Interviewer: The target is a lipocalin-like domain-containing protein from Bacillales, and the binder is a nanobody. What are the two sequences?

Designer: Here they are.
Target sequence: MSNLKEQLIGTWALVNYQDEDENGNIFYPLGKDATGFIMYNPDGYMSAQLMQQGRSAYVSGDLHTGTKDEMAEAAHGYVAYSGKYELDEENSTVYHTMEVSMNPT
Starting nanobody: DVQLVESGGGSVQAGGSLRLSCAASGRGFLILKAAWFRQAPGKEREFVVAIIRNSGSASYADSVKGRFTISVDNAKDTVYLQMNSLKPEDTAVYYCAAEALRLSGLKIKDYWGLGTQVTVSS

The predicted pose of the binder on its target:
């Protein structure tokens, strides 16, 4: 278990994203075919971007010029945040701090 | 959860070769480290080899150095154990193990396969 940070560092391509409720049931917040990347840097920062497949493109083709409905669909199917991460090696747990996030919480 | 499925076991004459595969299935995990262990009848399970996925760094038990080689195919989420110059004392059930970060809850846990039988006859 030593050197867990070294094992974690790198870029990870994700095929899907699943989560677990308090009763242990598996669910898929972005659908079963979500894709994305999670990156862990040596400097103590991480970044994640997770995307639901099949989201509609903006008709304008300009990333700043979506209709209200297009922007809502885009946001609903996406998770993105970055910030510091910490390893608790005693409890084998990673903690993320959402310093910058598409998802206001 | 991660499911680990071993294959490639079987019977071979001493001096022969076998290649074991361990396929990881499931979603929402980062496989950090993979390993092979083995257990002969009436003996404790013993370490054979481990590999760190990102660095490719491998460590082998002394009893298999020079004869066994571990490798990883990241595109297929599969770990291989090439076993050459097999001896009767290599006869055992071989188990794949993985240390994985579970993205739900961000816990690092160990997972085990059910094992595959390797039999080396003299």
């Amino acid at each position: 278990m030593s050197n867990l940070k070294e094992q974690l560092i790198g870029t990870w391509a994700l095929v899907n994203y699943q989560d677990e409720d308090e009763n242990g049931n598996i669910f898929y917040p972005l659908g079963k075919d979500a894709t994305g990347f999670i990156m862990y840097n040596p400097d103590g920062y991480m970044s994640a971007q997770l995307m639901q497949q099949g989201r509609s493109a903006y008709v304008s083709g300009d990333l700043h010029t979506g209709t209200k409905d297009e922007m809502a669909e885009a946001a609903h199917g996406y998770v993105a945040y970055s910030g510091k991460y910490e390893l608790d090696e005693e409890n084998s747990t990673v903690y993320h701090t959402m310093e910058v996030s598409m998802n206001p919480t | 959860d991660v499911q680990l499925v071993e294959s490639g076991g079987g019977s071979v004459q001493a001096g022969g070769s076998l290649r074991l595969s361990c396929a990881a299935s499931g979603r929402g995990f980062l496989i950090l480290k993979a390993a092979w262990f083995r257990q002969a009848p009436g003996k404790e399970r013993e370490f054979v080899v481990a590999i760190i996925r990102n660095s490719g760094s491998a460590s082998y038990a002394d009893s298999v150095k020079g004869r066994f080689t571990i490798s990883v195919d990241n595109a297929k989420d599969t770990v291989y154990l090439q076993m050459n110059s097999l001896k009767p004392e290599d006869t055992a059930v071989y188990y794949c193990a993985a240390e994985a970060l579970r993205l739900s809850g961000l816990k690092i846990k160990d997972y085990w396969g059910l094992g595959t039988q390797v039999t080396v006859s003299s």
Both the structures and the verdicts on binding here are computed, not measured.

Interviewer: The first step combines E99D, L101I and R102Y. What do those residues do beforehand?

Designer: All three sit in CDR3, counting residues straight along the chain. Glu99 lightly touches Leu4 and Gln7 of the target, Leu101 grazes target Leu8, Tyr40 and Val94, and Arg102 forms a salt bridge with target Glu20. The trio is predicted to bind far worse, so the starting design remains the template. The model gives no dependable placement for the variant. One likely factor is that tyrosine has no charge to pair with Glu20.

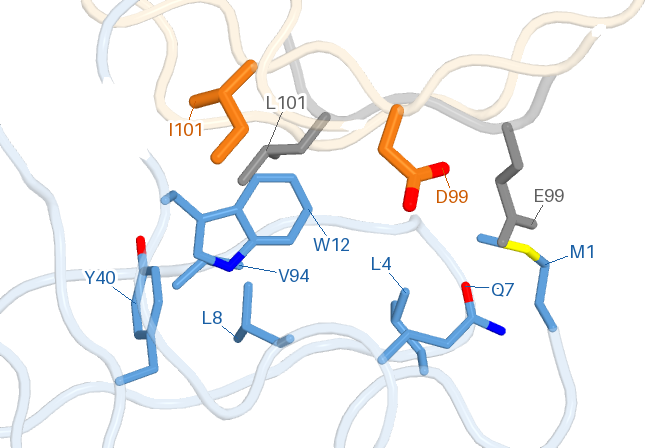
E99D and L101I near target Leu4, Gln7, Leu8 and Tyr40, with old side chains in gray, new ones in orange and target residues in blue. These views use one predicted model apiece and draw its polar contacts as dashes; the description keeps to bonds found in a majority of the models.

Interviewer: Next come R27S, in CDR1, and L101I again. What does Arg27 contribute?

Designer: Arg27 lies against target Asn16, and its backbone hydrogen-bonds to target Gln18. Leu101 still makes only its light contacts. This pair is predicted to be very harmful, and the template stands. Again the new contacts can't be read with confidence. Serine is much smaller and uncharged, which may weaken that edge, but L101I could equally be responsible.

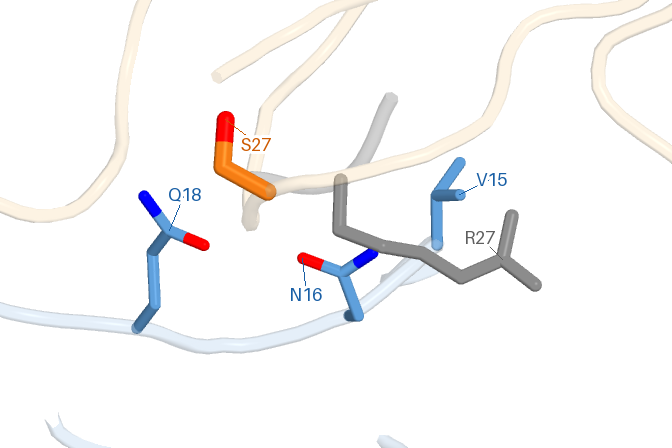
R27S beside target Val15, Asn16 and Gln18.

Interviewer: What about two phenylalanines, L32F in CDR1 and L106F in CDR3?

Designer: Leu32 rests on target Leu8 and Trp12. Leu106 packs against target Val94 and His96, and its backbone pairs with that of Val94. With both mutations the modelled interface deteriorates badly, so the template is kept. No trustworthy pose emerges to show where the rings go. Phenylalanine is bulkier than leucine, so crowding is a fair guess, at either position.

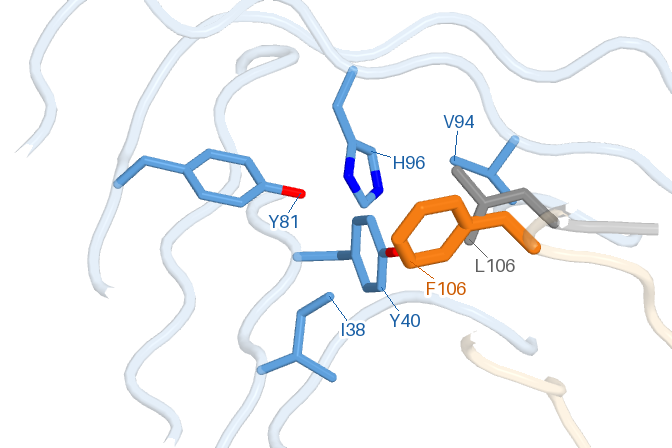
L106F near target Val94, His96, Ile38 and Tyr40.

Interviewer: The next step goes smaller and more polar: L32G, L101D and I108A. What is being replaced?

Designer: Leu32 and Leu101 have the contacts already described. Ile108, in CDR3, packs against target Leu4 and Ser92 and pairs backbone to backbone with Ser92. The triple variant scores far below the template, which doesn't change. Its binding pose is unreliable too. Losing greasy surface at three places, with a negative charge added at one, probably hurts, though the shares can't be divided.

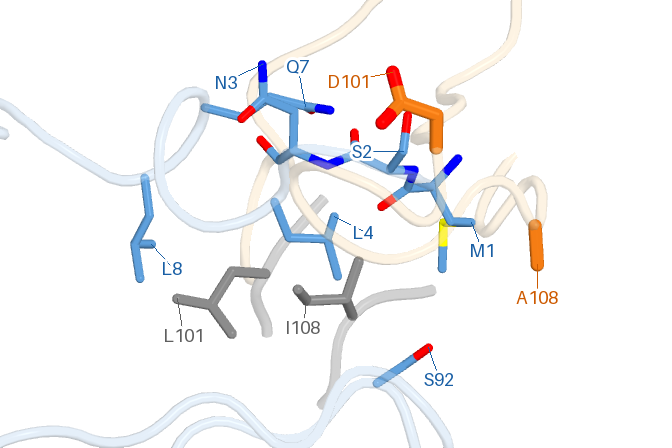
L101D and I108A, laid onto the earlier design's pose, near target Leu4, Gln7, Leu8 and Ser92.

Interviewer: Then I52V, in CDR2, joins E99I and S104L, in CDR3. Which contacts are at stake?

Designer: Ile52 packs against target Gln7, and Glu99 has only its light touch. Ser104 hydrogen-bonds to target Asp19 and to the backbone of target Glu20. A large predicted loss follows, and the template holds. The model doesn't settle on a pose. Leucine's side chain can't make serine's hydrogen bonds, which may be part of the problem.

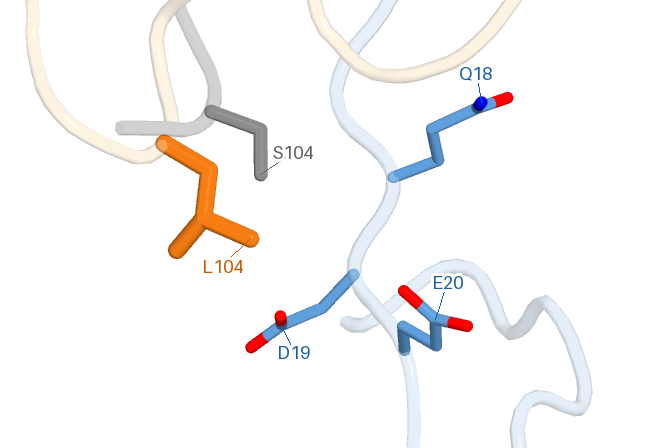
S104L beside target Gln18, Asp19 and Glu20.

Interviewer: Now a mutation on its own, E99R. Glutamate becomes arginine, so the charge flips. Does that matter?

Designer: Glu99 only grazes target Leu4 and Gln7. The single change is predicted to be helpful, and the template now carries Arg99. The credit belongs to this mutation alone, yet the contacts hardly explain it: Arg99 touches the same two residues just as lightly, while the neighboring Leu101 now packs against target Tyr40. The positive charge may suit this region better, but no charged partner is visible.

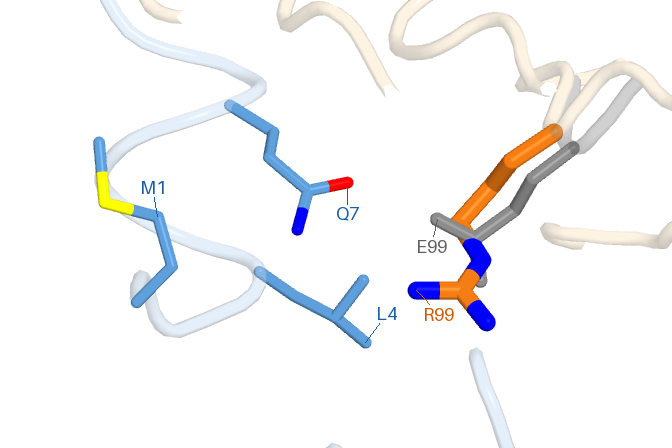
E99R near target Met1, Leu4 and Gln7.

Interviewer: G105F and I108L come together next, both in CDR3. What do the old residues touch?

Designer: Gly105 brushes target Thr93. Ile108 packs against target Leu4 and Ser92 and keeps its backbone pairing with Ser92. The double variant is predicted to bind much worse, and the template is unchanged. Its pose can't be trusted. Swapping glycine for phenylalanine adds a large side chain where there was none, a plausible source of trouble, but I108L isn't cleared.

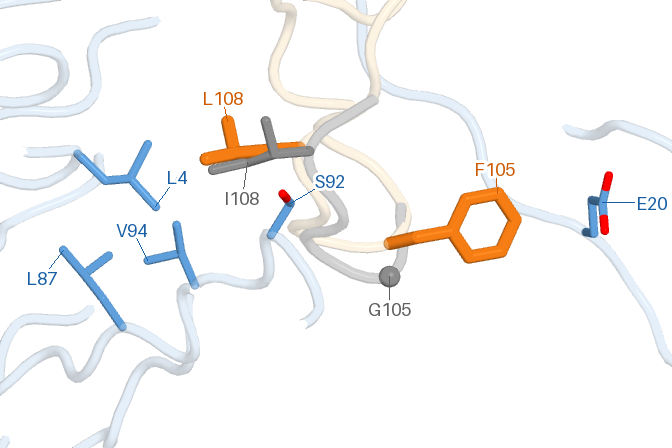
G105F and I108L near target Leu4, Ser92 and Val94.

Interviewer: The next step spans two loops: R27H and L30M in CDR1, with I52Q in CDR2. What is there before?

Designer: Arg27 packs against target Asn16 and hydrogen-bonds to the backbone of target Lys32. Leu30 covers target Trp12 and Ile38, and Ile52 sits on target Gln7. Together the mutations improve the modelled interface, and all three enter the template. The whole pose shifts. His27 now bonds through its backbone to Asn16 and Gln18, and through its side chain to Glu20. Met30 spreads over Trp12, Ala13, Leu14, Phe37 and Ile38, while Gln52 has no steady contact. Binder Phe29 also pairs with and packs against target Val15. The gain probably reflects the new CDR1 placement, but no single mutation can claim it.

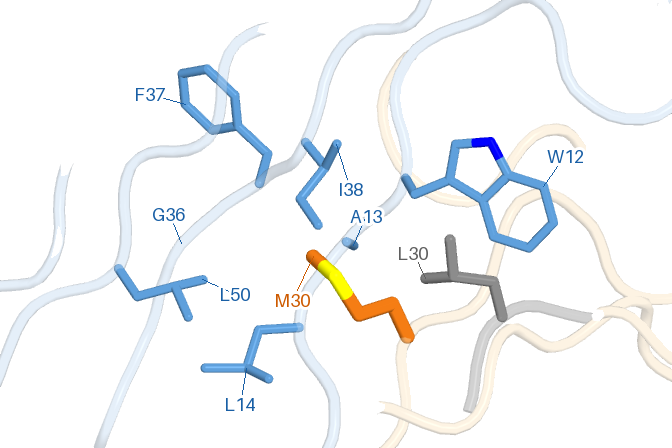
L30M near target Trp12, Ala13, Leu14, Phe37 and Ile38.

Interviewer: I31W is tested alone. What does Ile31 do in that shifted CDR1?

Designer: It pairs backbone to backbone with target Ala13 and packs its side chain on target Val15. The mutation is predicted to be strongly harmful, so Ile31 stays in the template. Trp31 keeps the backbone pairing but loses Val15. Nearby, His27 gives up its backbone bonds to Asn16 and Gln18. Tryptophan is likely too large for this spot and disturbs the loop around it.

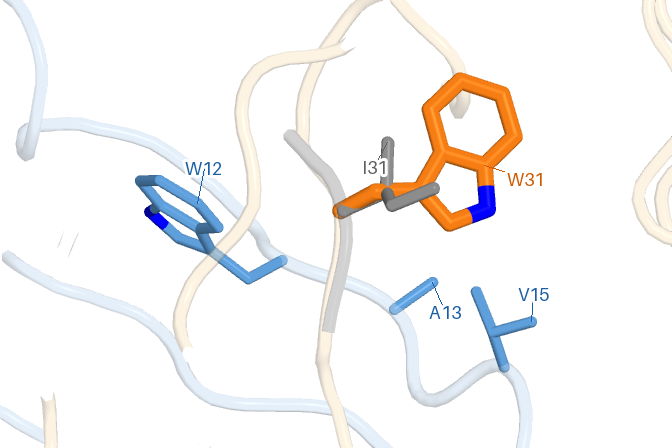
I31W beside target Trp12, Ala13 and Val15.

Interviewer: H27R and R99E follow, each restoring the starting residue. What would be given up?

Designer: His27 holds the backbone bonds to target Asn16 and Gln18, packs against Gln18 and Asp19, and hydrogen-bonds to Glu20. Arg99, since the shift, packs against target Gln7 and Trp12. The pair scores far below the template, which keeps His27 and Arg99. No reliable contacts can be read from the model. Arginine could still pair with acidic Glu20, so R99E looks the likelier culprit, but this step doesn't separate them.

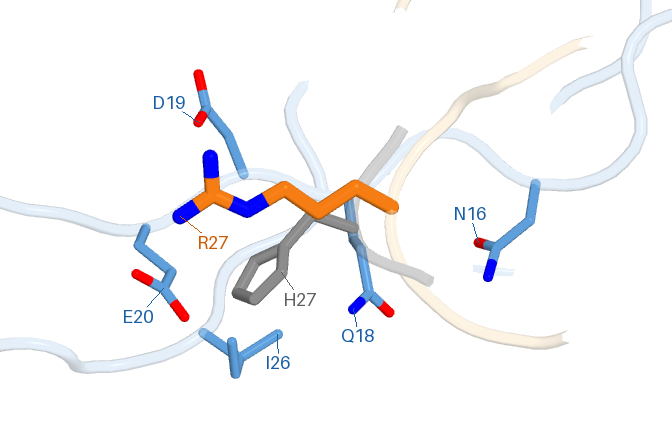
H27R near target Asn16, Gln18, Asp19 and Glu20.

Interviewer: Back to CDR1 with G28S and I31R. What do they replace?

Designer: Gly28 lightly touches target Asn16, Tyr17 and Gln18, and Ile31 has its Ala13 pairing and Val15 packing. A large loss is predicted, and the template stays put. Oddly, the local contacts look good: Ser28 gains bonds to Asn16 and the backbone of Gln18, and Arg31 keeps both of Ile31's contacts. His27, however, loses its backbone bonds to Asn16 and Gln18. A charged side chain against valine may be costly, though the contacts don't account for so large a drop.

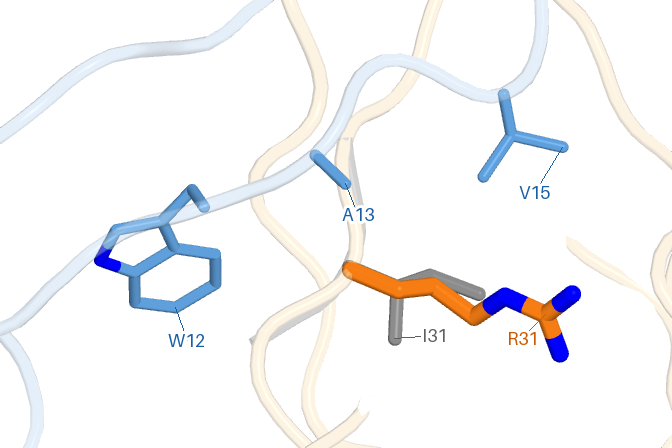
I31R beside target Trp12, Ala13 and Val15.

Interviewer: What of L32I with L101F, where one greasy residue replaces another?

Designer: In the shifted pose Leu32 packs against target Gly10 and Trp12, and Leu101 also rests on Trp12. Even so, the modelled interface deteriorates sharply, and both leucines remain in the template. The variant has no well-defined pose. Phenylalanine's extra bulk at 101 is one possible reason, but either mutation could be at fault.

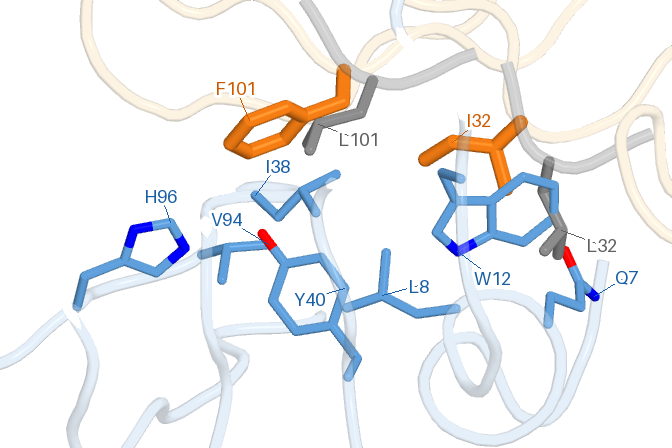
L32I and L101F around target Trp12, Leu8 and Tyr40.

Interviewer: G26S in CDR1 and L103Y in CDR3 come next. What are their roles?

Designer: Gly26 makes a backbone hydrogen bond to target Asn16, and Leu103 packs against target Tyr17. This combination is predicted to be very harmful, leaving the template as it was. With no dependable pose, the contacts don't explain why. Both new side chains are larger and more polar, which may not suit the fit here.

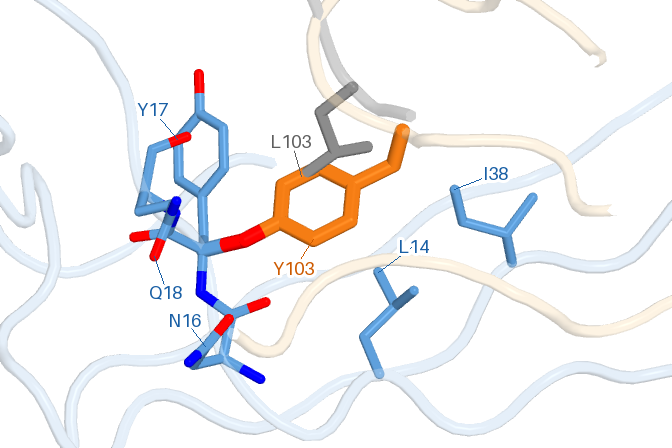
L103Y near target Tyr17, Asn16, Leu14 and Ile38.

Interviewer: H27R returns, now with I108L. Each has been in a losing combination. What do His27 and Ile108 touch at this point?

Designer: His27 has its bonds to target Asn16, Gln18 and Glu20. Ile108 packs against target Leu4 and Leu8 and pairs with the backbone of Ser92. This time the prediction is a gain, and both mutations join the template. Arg27 keeps the backbone bonds and forms a salt bridge with Glu20, a natural match of opposite charges. Leu108 keeps its pairing and reaches Gln7 and Trp12 as well. The two share the credit, and H27R now looks less suspect in its earlier loss beside R99E.

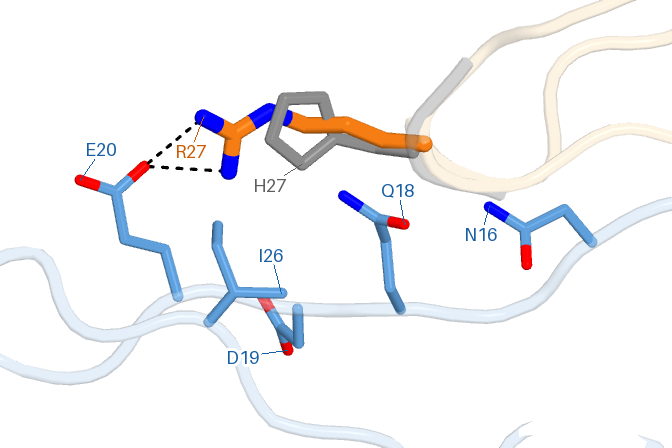
H27R near target Asn16, Gln18, Asp19 and Glu20.

Interviewer: Then F29I, I31V and R99I, all to branched greasy residues. What do they alter?

Designer: Phe29 pairs with and packs on target Val15 and Asn16, Ile31 pairs with Ala13 and packs on Val15, and Arg99 lies on Gln7 and Trp12. The triple variant is predicted to bind far worse, so the template keeps all three. Ile29 loses its packing on Asn16, Ile99 loses Gln7, and Val31 keeps its contacts. Elsewhere, Arg27 drops its backbone pairing with Gln18. Less bulk at 29 and no charge at 99 may both count, but the model can't apportion the loss.

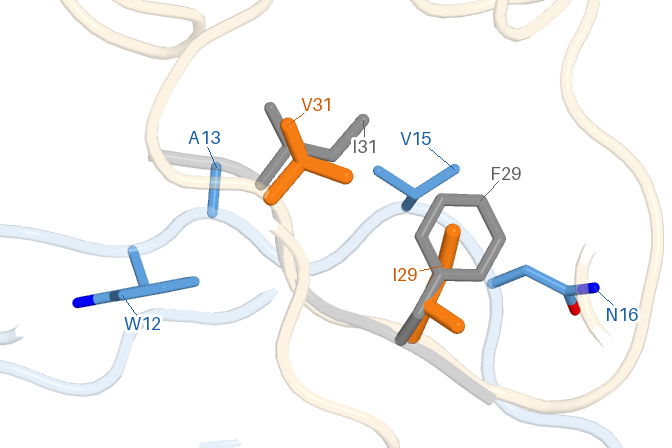
F29I and I31V near target Ala13, Val15 and Asn16.

Interviewer: M30L, N54F and L108H are next, touching all three loops. What is in place beforehand?

Designer: Met30 covers target Trp12, Ala13, Leu14, Phe37 and Ile38. Asn54, in CDR2, hydrogen-bonds to the backbone of target Thr11 and packs on Ala13 and Phe37. Leu108 sits among Leu4, Gln7, Leu8 and Trp12. The set scores far below the template, which is retained. Leu30 reproduces methionine's contacts and Phe54 adds packing on Thr11 but loses the hydrogen bond, while His108 no longer reaches Gln7 or Trp12. A more polar ring in that greasy pocket is a plausible weakness, not a proven one.

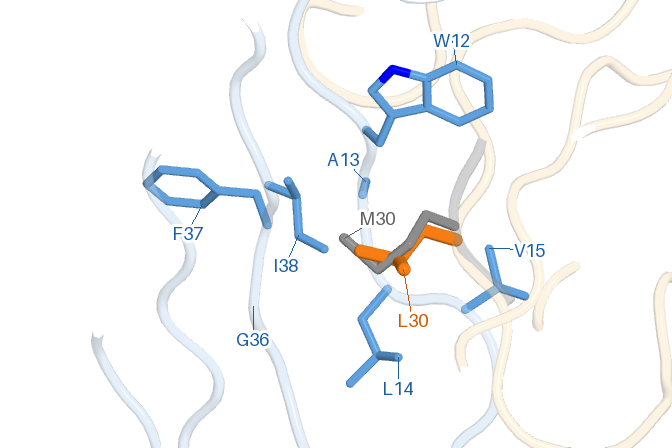
M30L near target Trp12, Ala13, Leu14, Phe37 and Ile38.

Interviewer: And M30L with N54V, leaving Leu108 alone?

Designer: Met30 and Asn54 start from the contacts just described. This pair is predicted to be helpful, and it becomes the template. Leu30 still covers Trp12, Ala13, Leu14 and Ile38, though not Phe37. Val54 gives up the hydrogen bond to Thr11 but packs on Thr11, Ala13 and Phe37. A compact greasy side chain probably suits those neighbors. Neither mutation is isolated, but M30L now seems an unlikely cause of the previous loss.

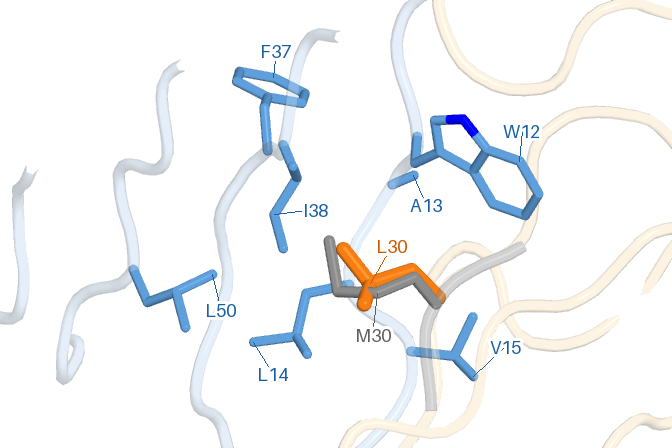
M30L near target Trp12, Ala13, Leu14, Phe37 and Ile38.

Interviewer: Where does that leave the design?

Designer: This last template is the best overall, predicted to bind far better than the start.
Final nanobody: DVQLVESGGGSVQAGGSLRLSCAASGRGFLILKAAWFRQAPGKEREFVVAIQRVSGSASYADSVKGRFTISVDNAKDTVYLQMNSLKPEDTAVYYCAARALRLSGLKLKDYWGLGTQVTVSS
It differs from the start by I52Q, N54V, E99R and I108L. Positions 27 and 30 have returned to their original arginine and leucine after a detour.

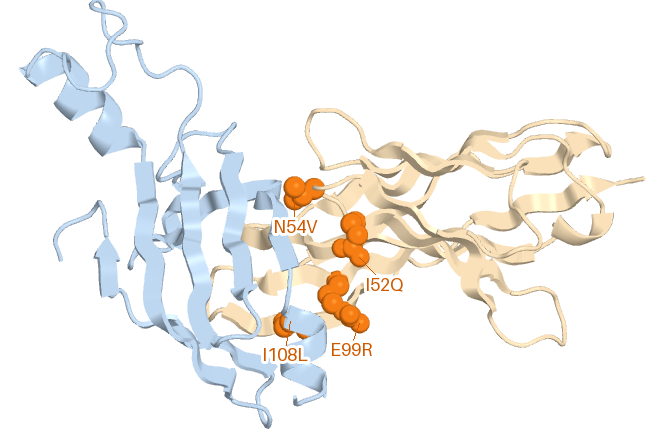
The whole modelled complex, with the target in pale blue, the nanobody in pale orange and the side chains that differ from the start as orange spheres.

Interviewer: So what does this target want from a binder?

Designer: The predictions favor a CDR1 that runs along the target strand from Ala13 to Gln18, pairing backbone to backbone. Within it, position 27 wants a side chain that can engage acidic Glu20: arginine and histidine both appear in improved designs, while serine appears only in a losing pair. Position 30 accepts leucine or methionine over Trp12 and its greasy neighbors. Isoleucine is the safest choice at 31, where tryptophan fails on its own and arginine and valine fail in company. Phenylalanine at 29 and leucine at 32 are also best kept.

In CDR2, a small greasy residue at 54 suits Thr11, Ala13 and Phe37. Position 52 seems less critical, since glutamine sits there without steady contact.

In CDR3, arginine at 99 has the clearest support, as its gain comes from a single mutation. Leucine at 108 fills the pocket of Leu4, Gln7, Leu8 and Trp12, and leucines at 101, 103 and 106 cover Trp12, Tyr40, Tyr17, Val94 and His96. Every replacement tried at those last three loses, though always alongside other mutations.

What to avoid, then, is extra bulk at 31, and probably polar, charged or much smaller side chains where leucine meets the greasy surface. Contacts alone are an imperfect guide, too: G28S with I31R adds hydrogen bonds and is still predicted to bind far worse.